The target is a DUF1801 domain-containing protein from Persicobacter.

Target sequence: MGSVHVDHWIAQRPAPQRQMFEELRYLIKSQSSDISEKISWSIPFFYFNGPLCYLKPDAEGGIAVSFMKGYLMDQTEFPLLEQQGRKQVRSILLQSVEEIASSNLEIYLQVAMSINAEK

Starting nanobody, numbered sequentially along the chain: DVQLVESGGGLVQAGGSLRLSCAASGFTFSDYLMYWGRQAPGKGREWVSGISSSGKYAAYASSVKGRFTISRDNAKNTLYLQMNNLKPEDTALYYCVKGPSGIRAGRVSSSDYNYWGQGTQVTVSS

Computed backbone of the complex, before any changes:
Amino acid sequence: MGSVHVDHWIAQRPAPQRQMFEELRYLIKSQSSDISEKISWSIPFFYFNGPLCYLKPDAEGGIAVSFMKGYLMDQTEFPLLEQQGRKQVRSILLQSVEEIASSNLEIYLQVAMSINAEK
Amino acid sequence: DVQLVESGGGLVQAGGSLRLSCAASGFTFSDYLMYWGRQAPGKGREWVSGISSSGKYAAYASSVKGRFTISRDNAKNTLYLQMNNLKPEDTALYYCVKGPSGIRAGRVSSSDYNYWGQGTQVTVSS
Repeated sequence: MGSVHVDHWIAQRPAPQRQMFEELRYLIKSQSSDISEKISWSIPFFYFNGPLCYLKPDAEGGIAVSFMKGYLMDQTEFPLLEQQGRKQVRSILLQSVEEIASSNLEIYLQVAMSINAEK
Repeated sequence: DVQLVESGGGLVQAGGSLRLSCAASGFTFSDYLMYWGRQAPGKGREWVSGISSSGKYAAYASSVKGRFTISRDNAKNTLYLQMNNLKPEDTALYYCVKGPSGIRAGRVSSSDYNYWGQGTQVTVSS
């Protein structure tokens, strides 16, 4: 049910962004079969033992990968995280498929998943 | 000029071990997350393992978890991948990747950390 809505939402994106959204979606979901997705607030949200991250298009044609518990991820270890005046959310701003490939987003995701799994 | 030079690959029997190194220059190594990727024949690029700037955090693809260990020596500007219990499906060209800086002003730079045609070949025979 949620995956059909995410499919449809991505298909409506402009072509350059569409490829980026597809790449980010697959990268996120590949971290665990327990990751679920749905459209919320008109954008894709991802869950793993609670809220994990969401994908938001920006005005420059890029995508923000926003970690809902990003405040728990030390920015000295995770230098792509940007606060932008928010208390809890931290975002990685990506402008191209090449930036996704070089970003090392997988470790950001796995650390965020560990935060959600902690007892 | 950013330069990443991989070494340590070779031919090894299944169950064997190899240690890959990546010598980095041309940037402040300790400011960047690094990762190892690989590309098997006829397949796309696969993220294998990543490590945070100080080395405090590491993450692994499910296919290598428990067998591979990523590490870095920031004093020597070197990234490592210890590969144990190697399997034929680990056969690939292995390359290291510099992640982008957290300083937004540098995000304009198109990263050219493409290690296609470079890297170190690992071949695991049955």

All structures and binding outcomes here are computational predictions, not measurements.

## Mutant 1: Y35W/S52H

Introducing Y35W/S52H into the binder sharply lowers its predicted affinity, so the starting design remains the reference. Binder Tyr35 hydrogen-bonds to the backbone of target Ala101, whereas tryptophan bonds to Asn104. Binder His52 bonds to the backbone of target Glu77 and reaches Phe78 and Ile107. The pose shifts, and binder Leu33 leaves target Pro79 and Tyr108, suggesting that one or both larger side chains fit poorly.

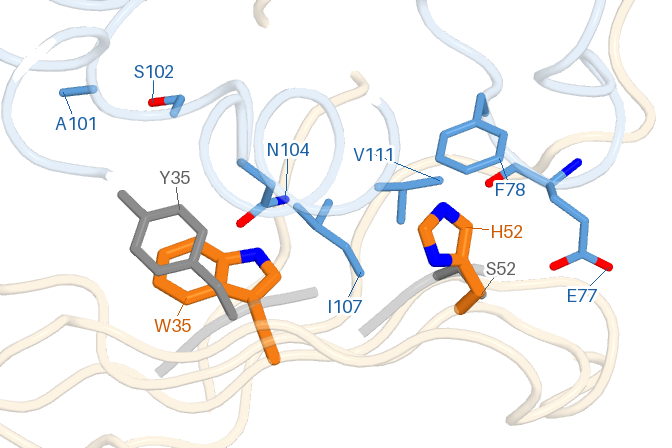
Y35W/S52H near target Glu77, Phe78, Ala101 and Asn104, with old side chains in gray, new ones in orange and target residues in blue. Each close-up shows one of several predicted models, with close polar atoms joined by dashes; the text goes by what most predictions agree on, which may be fewer bonds.

## Mutant 2: R107K

In terms of predicted binding, R107K leaves the binder on par with the reference, and it is not kept. Arginine rests against target Leu93, while lysine finds no lasting partner, so that contact appears dispensable.

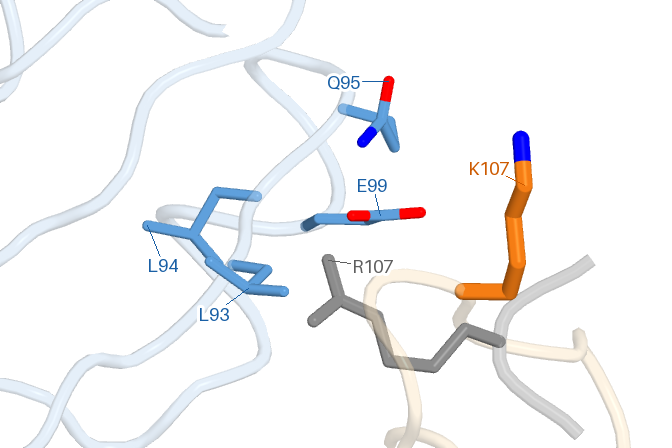
R107K near target Leu93, Gln95 and Glu99.

## Mutant 3: A59H/V97H

With A59H/V97H, predicted binding is far down against the reference. Binder Ala59 sits against target Ile107 and Gln110, and binder Val97 has no stable contact. The mutant cannot be placed reliably, so crowding at position 59 is only a possible cause.

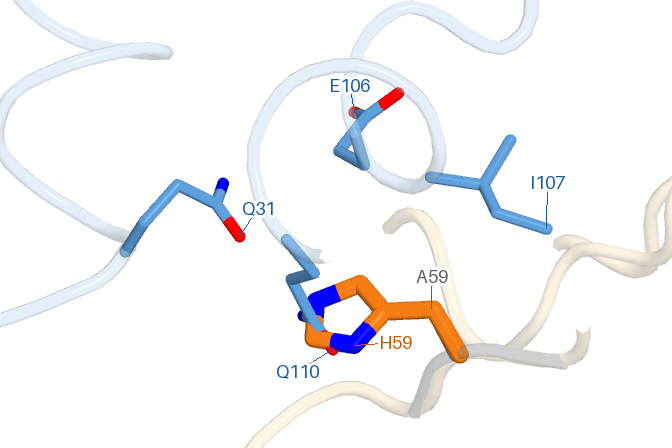
A59H overlaid on the reference pose, near target Glu106, Ile107 and Gln110.

## Mutant 4: G50A/Y57P

Introducing G50A/Y57P greatly lowers the computed affinity. Binder Gly50 grazes target Asn104 and Ile107, while binder Tyr57 covers target Glu77, Phe78 and Val111. No dependable pose emerges. Proline removes the aromatic ring and may distort the CDR2 loop, but its effect cannot be separated from that of G50A.

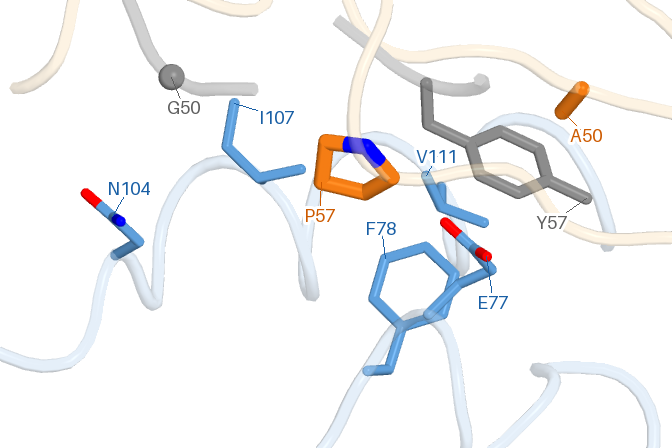
G50A/Y57P near target Glu77, Phe78, Asn104 and Val111.

## Mutant 5: I51G/G99L

I51G/G99L is expected to make the binder inferior to the reference. Binder position 51 stays marginal to the interface. In CDR3, Gly99 only brushes target Ser102; leucine reaches target Asn104, but binder Pro100 loses target Leu80. The added bulk may displace the loop, or losing Ile51 may loosen the nanobody's own packing.

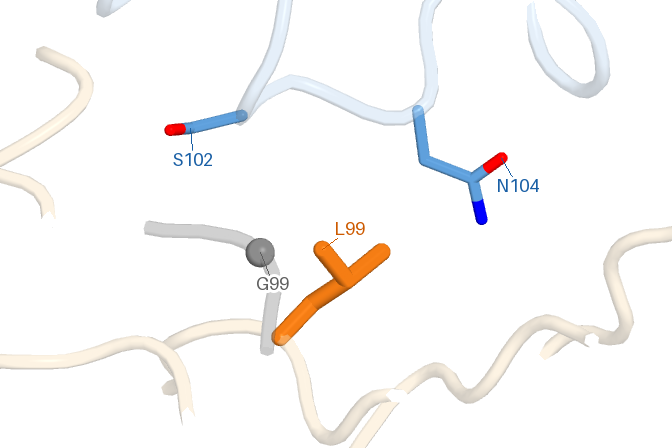
G99L near target Ser102 and Asn104.

## Mutant 6: P100L/R107K

With P100L/R107K, modelled binding is flat, and the reference stands. Leucine retains proline's contact with target Leu80, adds Glu99, Ser102 and Ser103, and forms a backbone-to-backbone hydrogen bond with Ser102. Binder Lys107 again lacks a partner. Since R107K alone is neutral, the wider contact at position 100 seems to bring no net benefit.

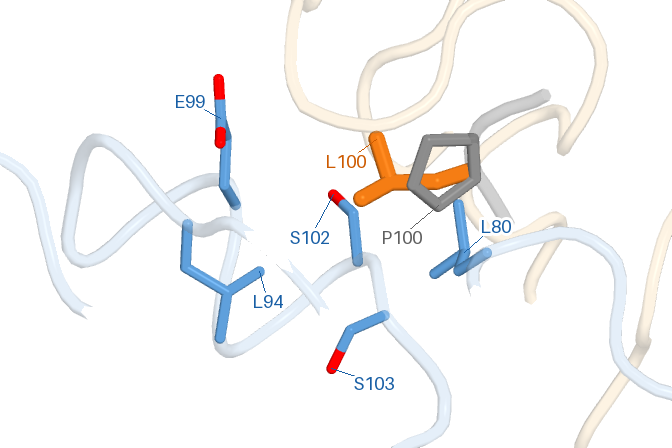
P100L near target Leu80, Glu99, Ser102 and Ser103.

## Mutant 7: S52R/Y57P

Introducing S52R/Y57P lowers predicted affinity steeply. In the reference, binder Ser52 hydrogen-bonds to target Glu77, which binder Tyr57 also touches. The mutant's pose is uncertain, but replacing both a compact hydroxyl and an aromatic ring plausibly dismantles the fit around that glutamate.

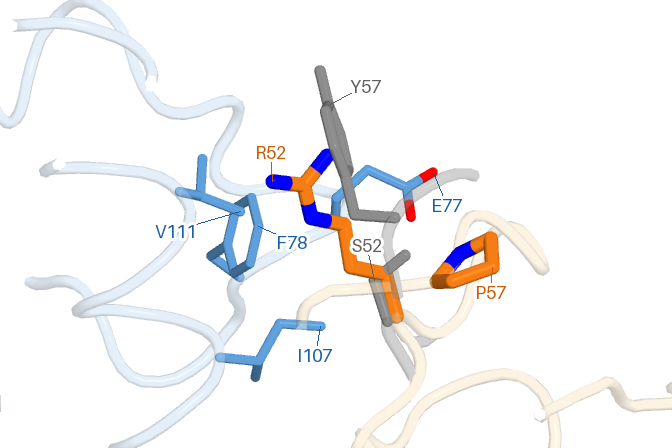
S52R/Y57P overlaid on the reference pose, near target Glu77, Phe78 and Val111.

## Mutant 8: S53G/Y57L

In predicted binding, S53G/Y57L makes the binder far inferior to the reference. Leucine still meets target Glu77 and Phe78 but lacks tyrosine's contact with Val111. Binder Gly53 loses serine's faint contacts with target Thr76 and Pro79, and the backbone of binder Ser54 no longer bonds to Glu77. Shorter reach and a more flexible loop could both contribute.

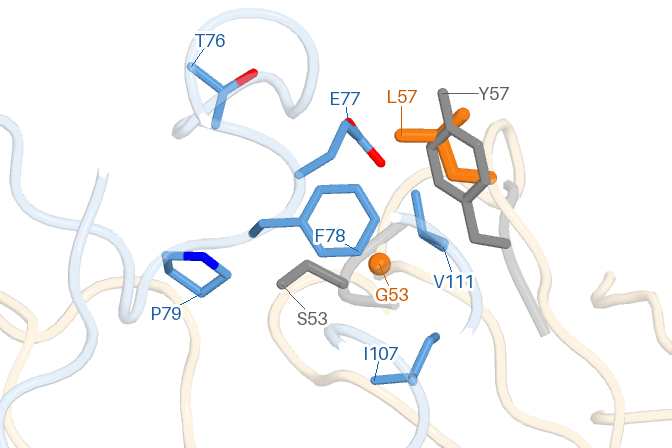
S53G/Y57L near target Thr76, Glu77, Phe78 and Val111.

## Mutant 9: S53R/G102P

With S53R/G102P, predicted binding is up, and this mutant becomes the reference. Where binder Ser53 only skims the surface, arginine hydrogen-bonds to the backbone of target Thr76, lies along Glu77 and Pro79, and bonds to Glu77 through its own backbone. Binder Pro102 settles on target Pro79, which glycine hardly reaches, and binder Ser52 gains target Phe78. Both mutations engage the same target loop, and either could account for the gain.

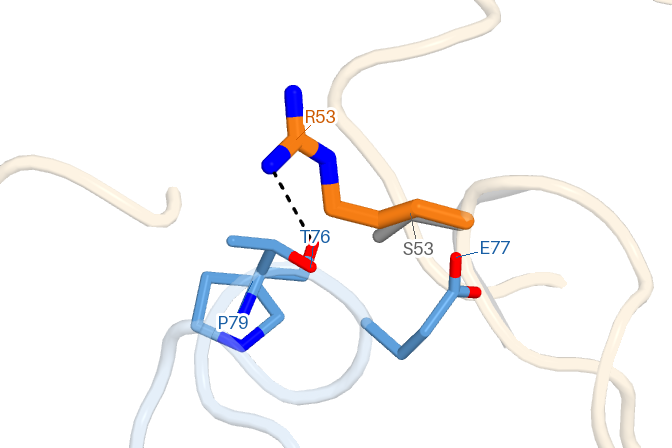
S53R near target Thr76, Glu77 and Pro79.

## Mutant 10: R53S/N114D

Introducing R53S/N114D strongly lowers modelled affinity. Back at binder position 53, serine keeps only backbone hydrogen bonding to target Glu77, losing the hold on Thr76 and Pro79. Binder Asn114 hydrogen-bonds to target Ser102, whereas aspartate makes no steady contact. Its charge may be unwelcome near target Glu98, though the loss of arginine could matter as much.

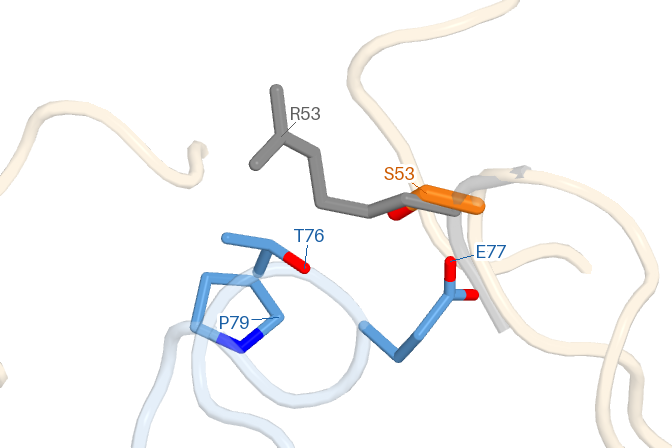
R53S near target Thr76, Glu77 and Pro79.

## Mutant 11: Y35T/A59Y

Y35T/A59Y is predicted to leave the binder much inferior to the reference. The short threonine loses tyrosine's bond to target Ala101 and scarcely reaches Asn104. Binder Tyr59 adds target Val111, and binder Val108 gains target Leu80. However, binder Met34 and Trp47 stop hydrogen-bonding to Asn104, and binder Arg53 loses its backbone-to-backbone bond with target Glu77. The added nonpolar contact apparently cannot replace this polar network.

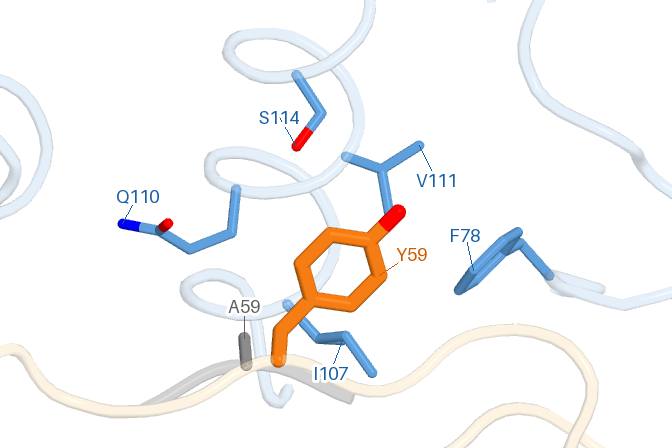
A59Y near target Ile107, Gln110 and Val111.

## Mutant 12: I51F/N114S

With I51F/N114S, computed binding is up, making this the new reference. Local contacts do not explain why: binder position 51 still only grazes target Asn104 and Ile107, and serine preserves asparagine's bond to target Ser102. Elsewhere, binder Lys56 and Arg107 gain salt bridges to target Asp74 and Glu99, respectively. Binder Val97 meets target Ser102, while binder Pro100 leaves target Leu80.

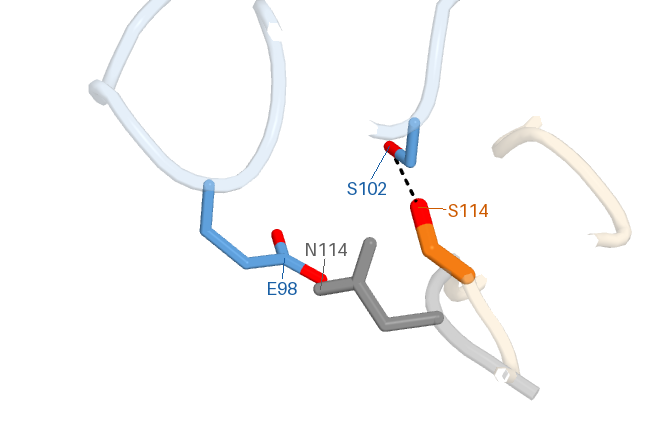
N114S near target Glu98 and Ser102.

## Mutant 13: G99F/S101M

Introducing G99F/S101M greatly lowers predicted affinity. Unlike glycine, phenylalanine spreads over target Leu80, Glu99, Ser102 and Ser103, while methionine loses serine's faint touch on Leu80. The salt bridges from binder Arg104 to target Glu82 and from binder Arg107 to target Glu99 disappear, as does binder Leu33's contact with target Asn104. As with G99L, bulk here may cost CDR3 its other contacts, though neither mutation is tested alone.

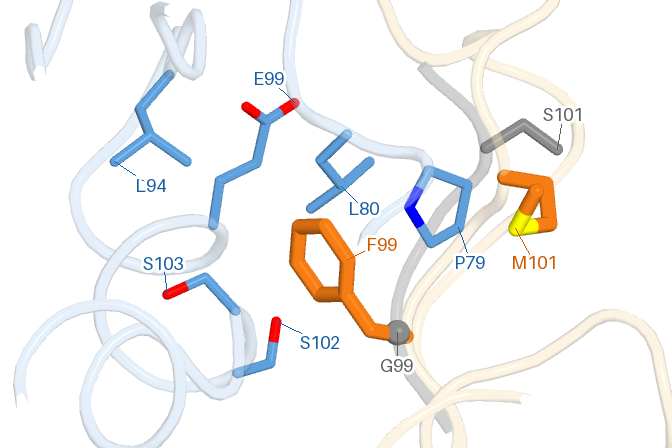
G99F/S101M near target Leu80, Glu99, Ser102 and Ser103.

## Mutant 14: S52N/A58L

In modelled binding, S52N/A58L makes the binder far inferior to the reference. Binder Ser52 bonds to target Glu77 and touches Phe78, while binder Ala58 lies just within reach of target Ile107. Without a trustworthy mutant pose the cause is unclear, but the result fits a need for a small residue at position 52.

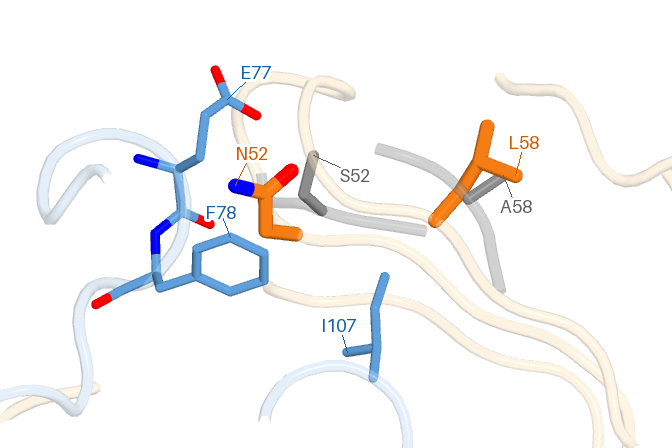
S52N/A58L overlaid on the reference pose, near target Glu77, Phe78 and Ile107.

## Mutant 15: F51I

With F51I, predicted binding is up, and this reversion becomes the reference. The contacts offer no explanation: either residue only brushes target Asn104 and Ile107, binder Lys56 loses its salt bridge to target Asp74, and binder Trp116 loses packing against target Glu98. This design differs from mutant 9 by N114S alone, which points to the serine as the useful mutation in mutant 12.

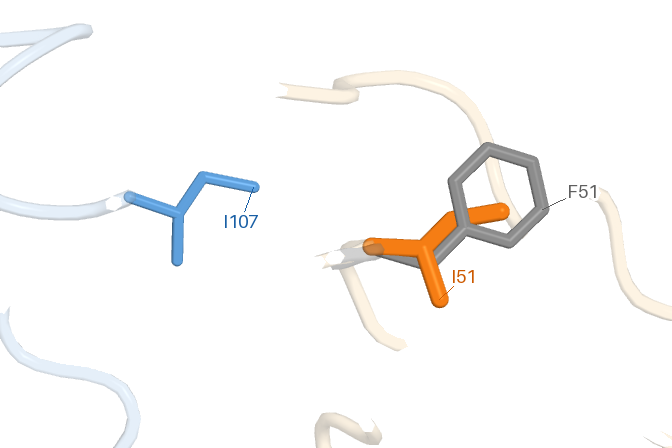
F51I near target Ile107.

## Mutant 16: A59D/R107Y

Introducing A59D/R107Y sharply lowers the expected affinity, and no reliable pose is found. Aspartate would put a charge where binder Ala59 meets target Gln110 and the nonpolar Ile107. Tyrosine cannot preserve binder Arg107's salt bridge to target Glu99. Either change could be responsible.

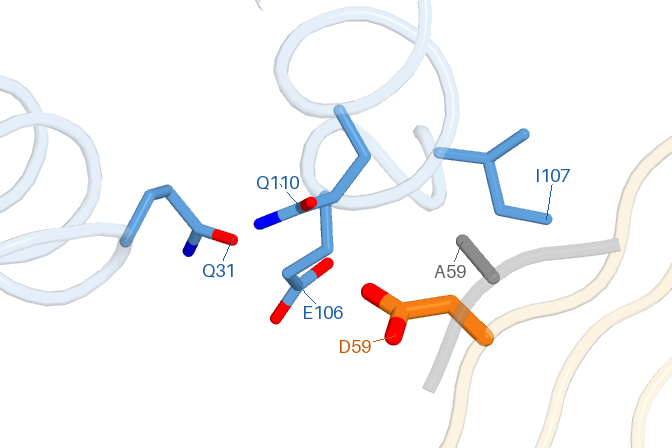
A59D near target Glu106, Ile107 and Gln110.

## The resulting design

The best design is mutant 15, which carries S53R/G102P/N114S. It is predicted to bind far better than the starting nanobody, and its interface is modelled with confidence.

Final sequence: DVQLVESGGGLVQAGGSLRLSCAASGFTFSDYLMYWGRQAPGKGREWVSGISRSGKYAAYASSVKGRFTISRDNAKNTLYLQMNNLKPEDTALYYCVKGPSPIRAGRVSSSDYSYWGQGTQVTVSS

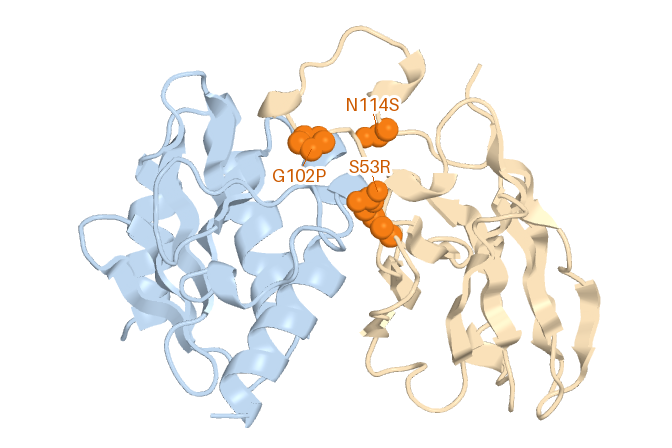
The whole final complex, with the target in pale blue, the binder in pale orange and the S53R/G102P/N114S side chains as orange spheres.

## What the target wants

The predictions favor a firm hold on the target loop from Thr76 to Pro79, centered on Glu77. On the binder, this means small hydrogen-bonding serines at 52 and 54, arginine at 53, and tyrosine at 57, whose ring spans target Phe78 and Val111. Arg53 is best kept with binder Pro102, since their benefit is seen only as a pair.

They also favor an intact polar network around target Asn104 and Ala101, supplied by the binder's Met34 backbone, Tyr35 and Trp47, with nonpolar Leu33 alongside. Small, uncharged binder Ala59 suits the target helix at Ile107 and Gln110. At binder position 114, serine is the preferred partner for target Ser102, and at 51 isoleucine is preferred to phenylalanine. Binder Arg107 ends up paired with target Glu99, although lysine does as well in the starting design.

The predictions disfavor mutants with larger residues at binder positions 52, 59 or 99, replacements for Tyr35 or Tyr57, or aspartate at 59 or 114. These warnings all come from paired mutations, so blame on any one position is provisional. Extra contact is not enough in these models, especially when it comes at the expense of existing hydrogen bonds or salt bridges.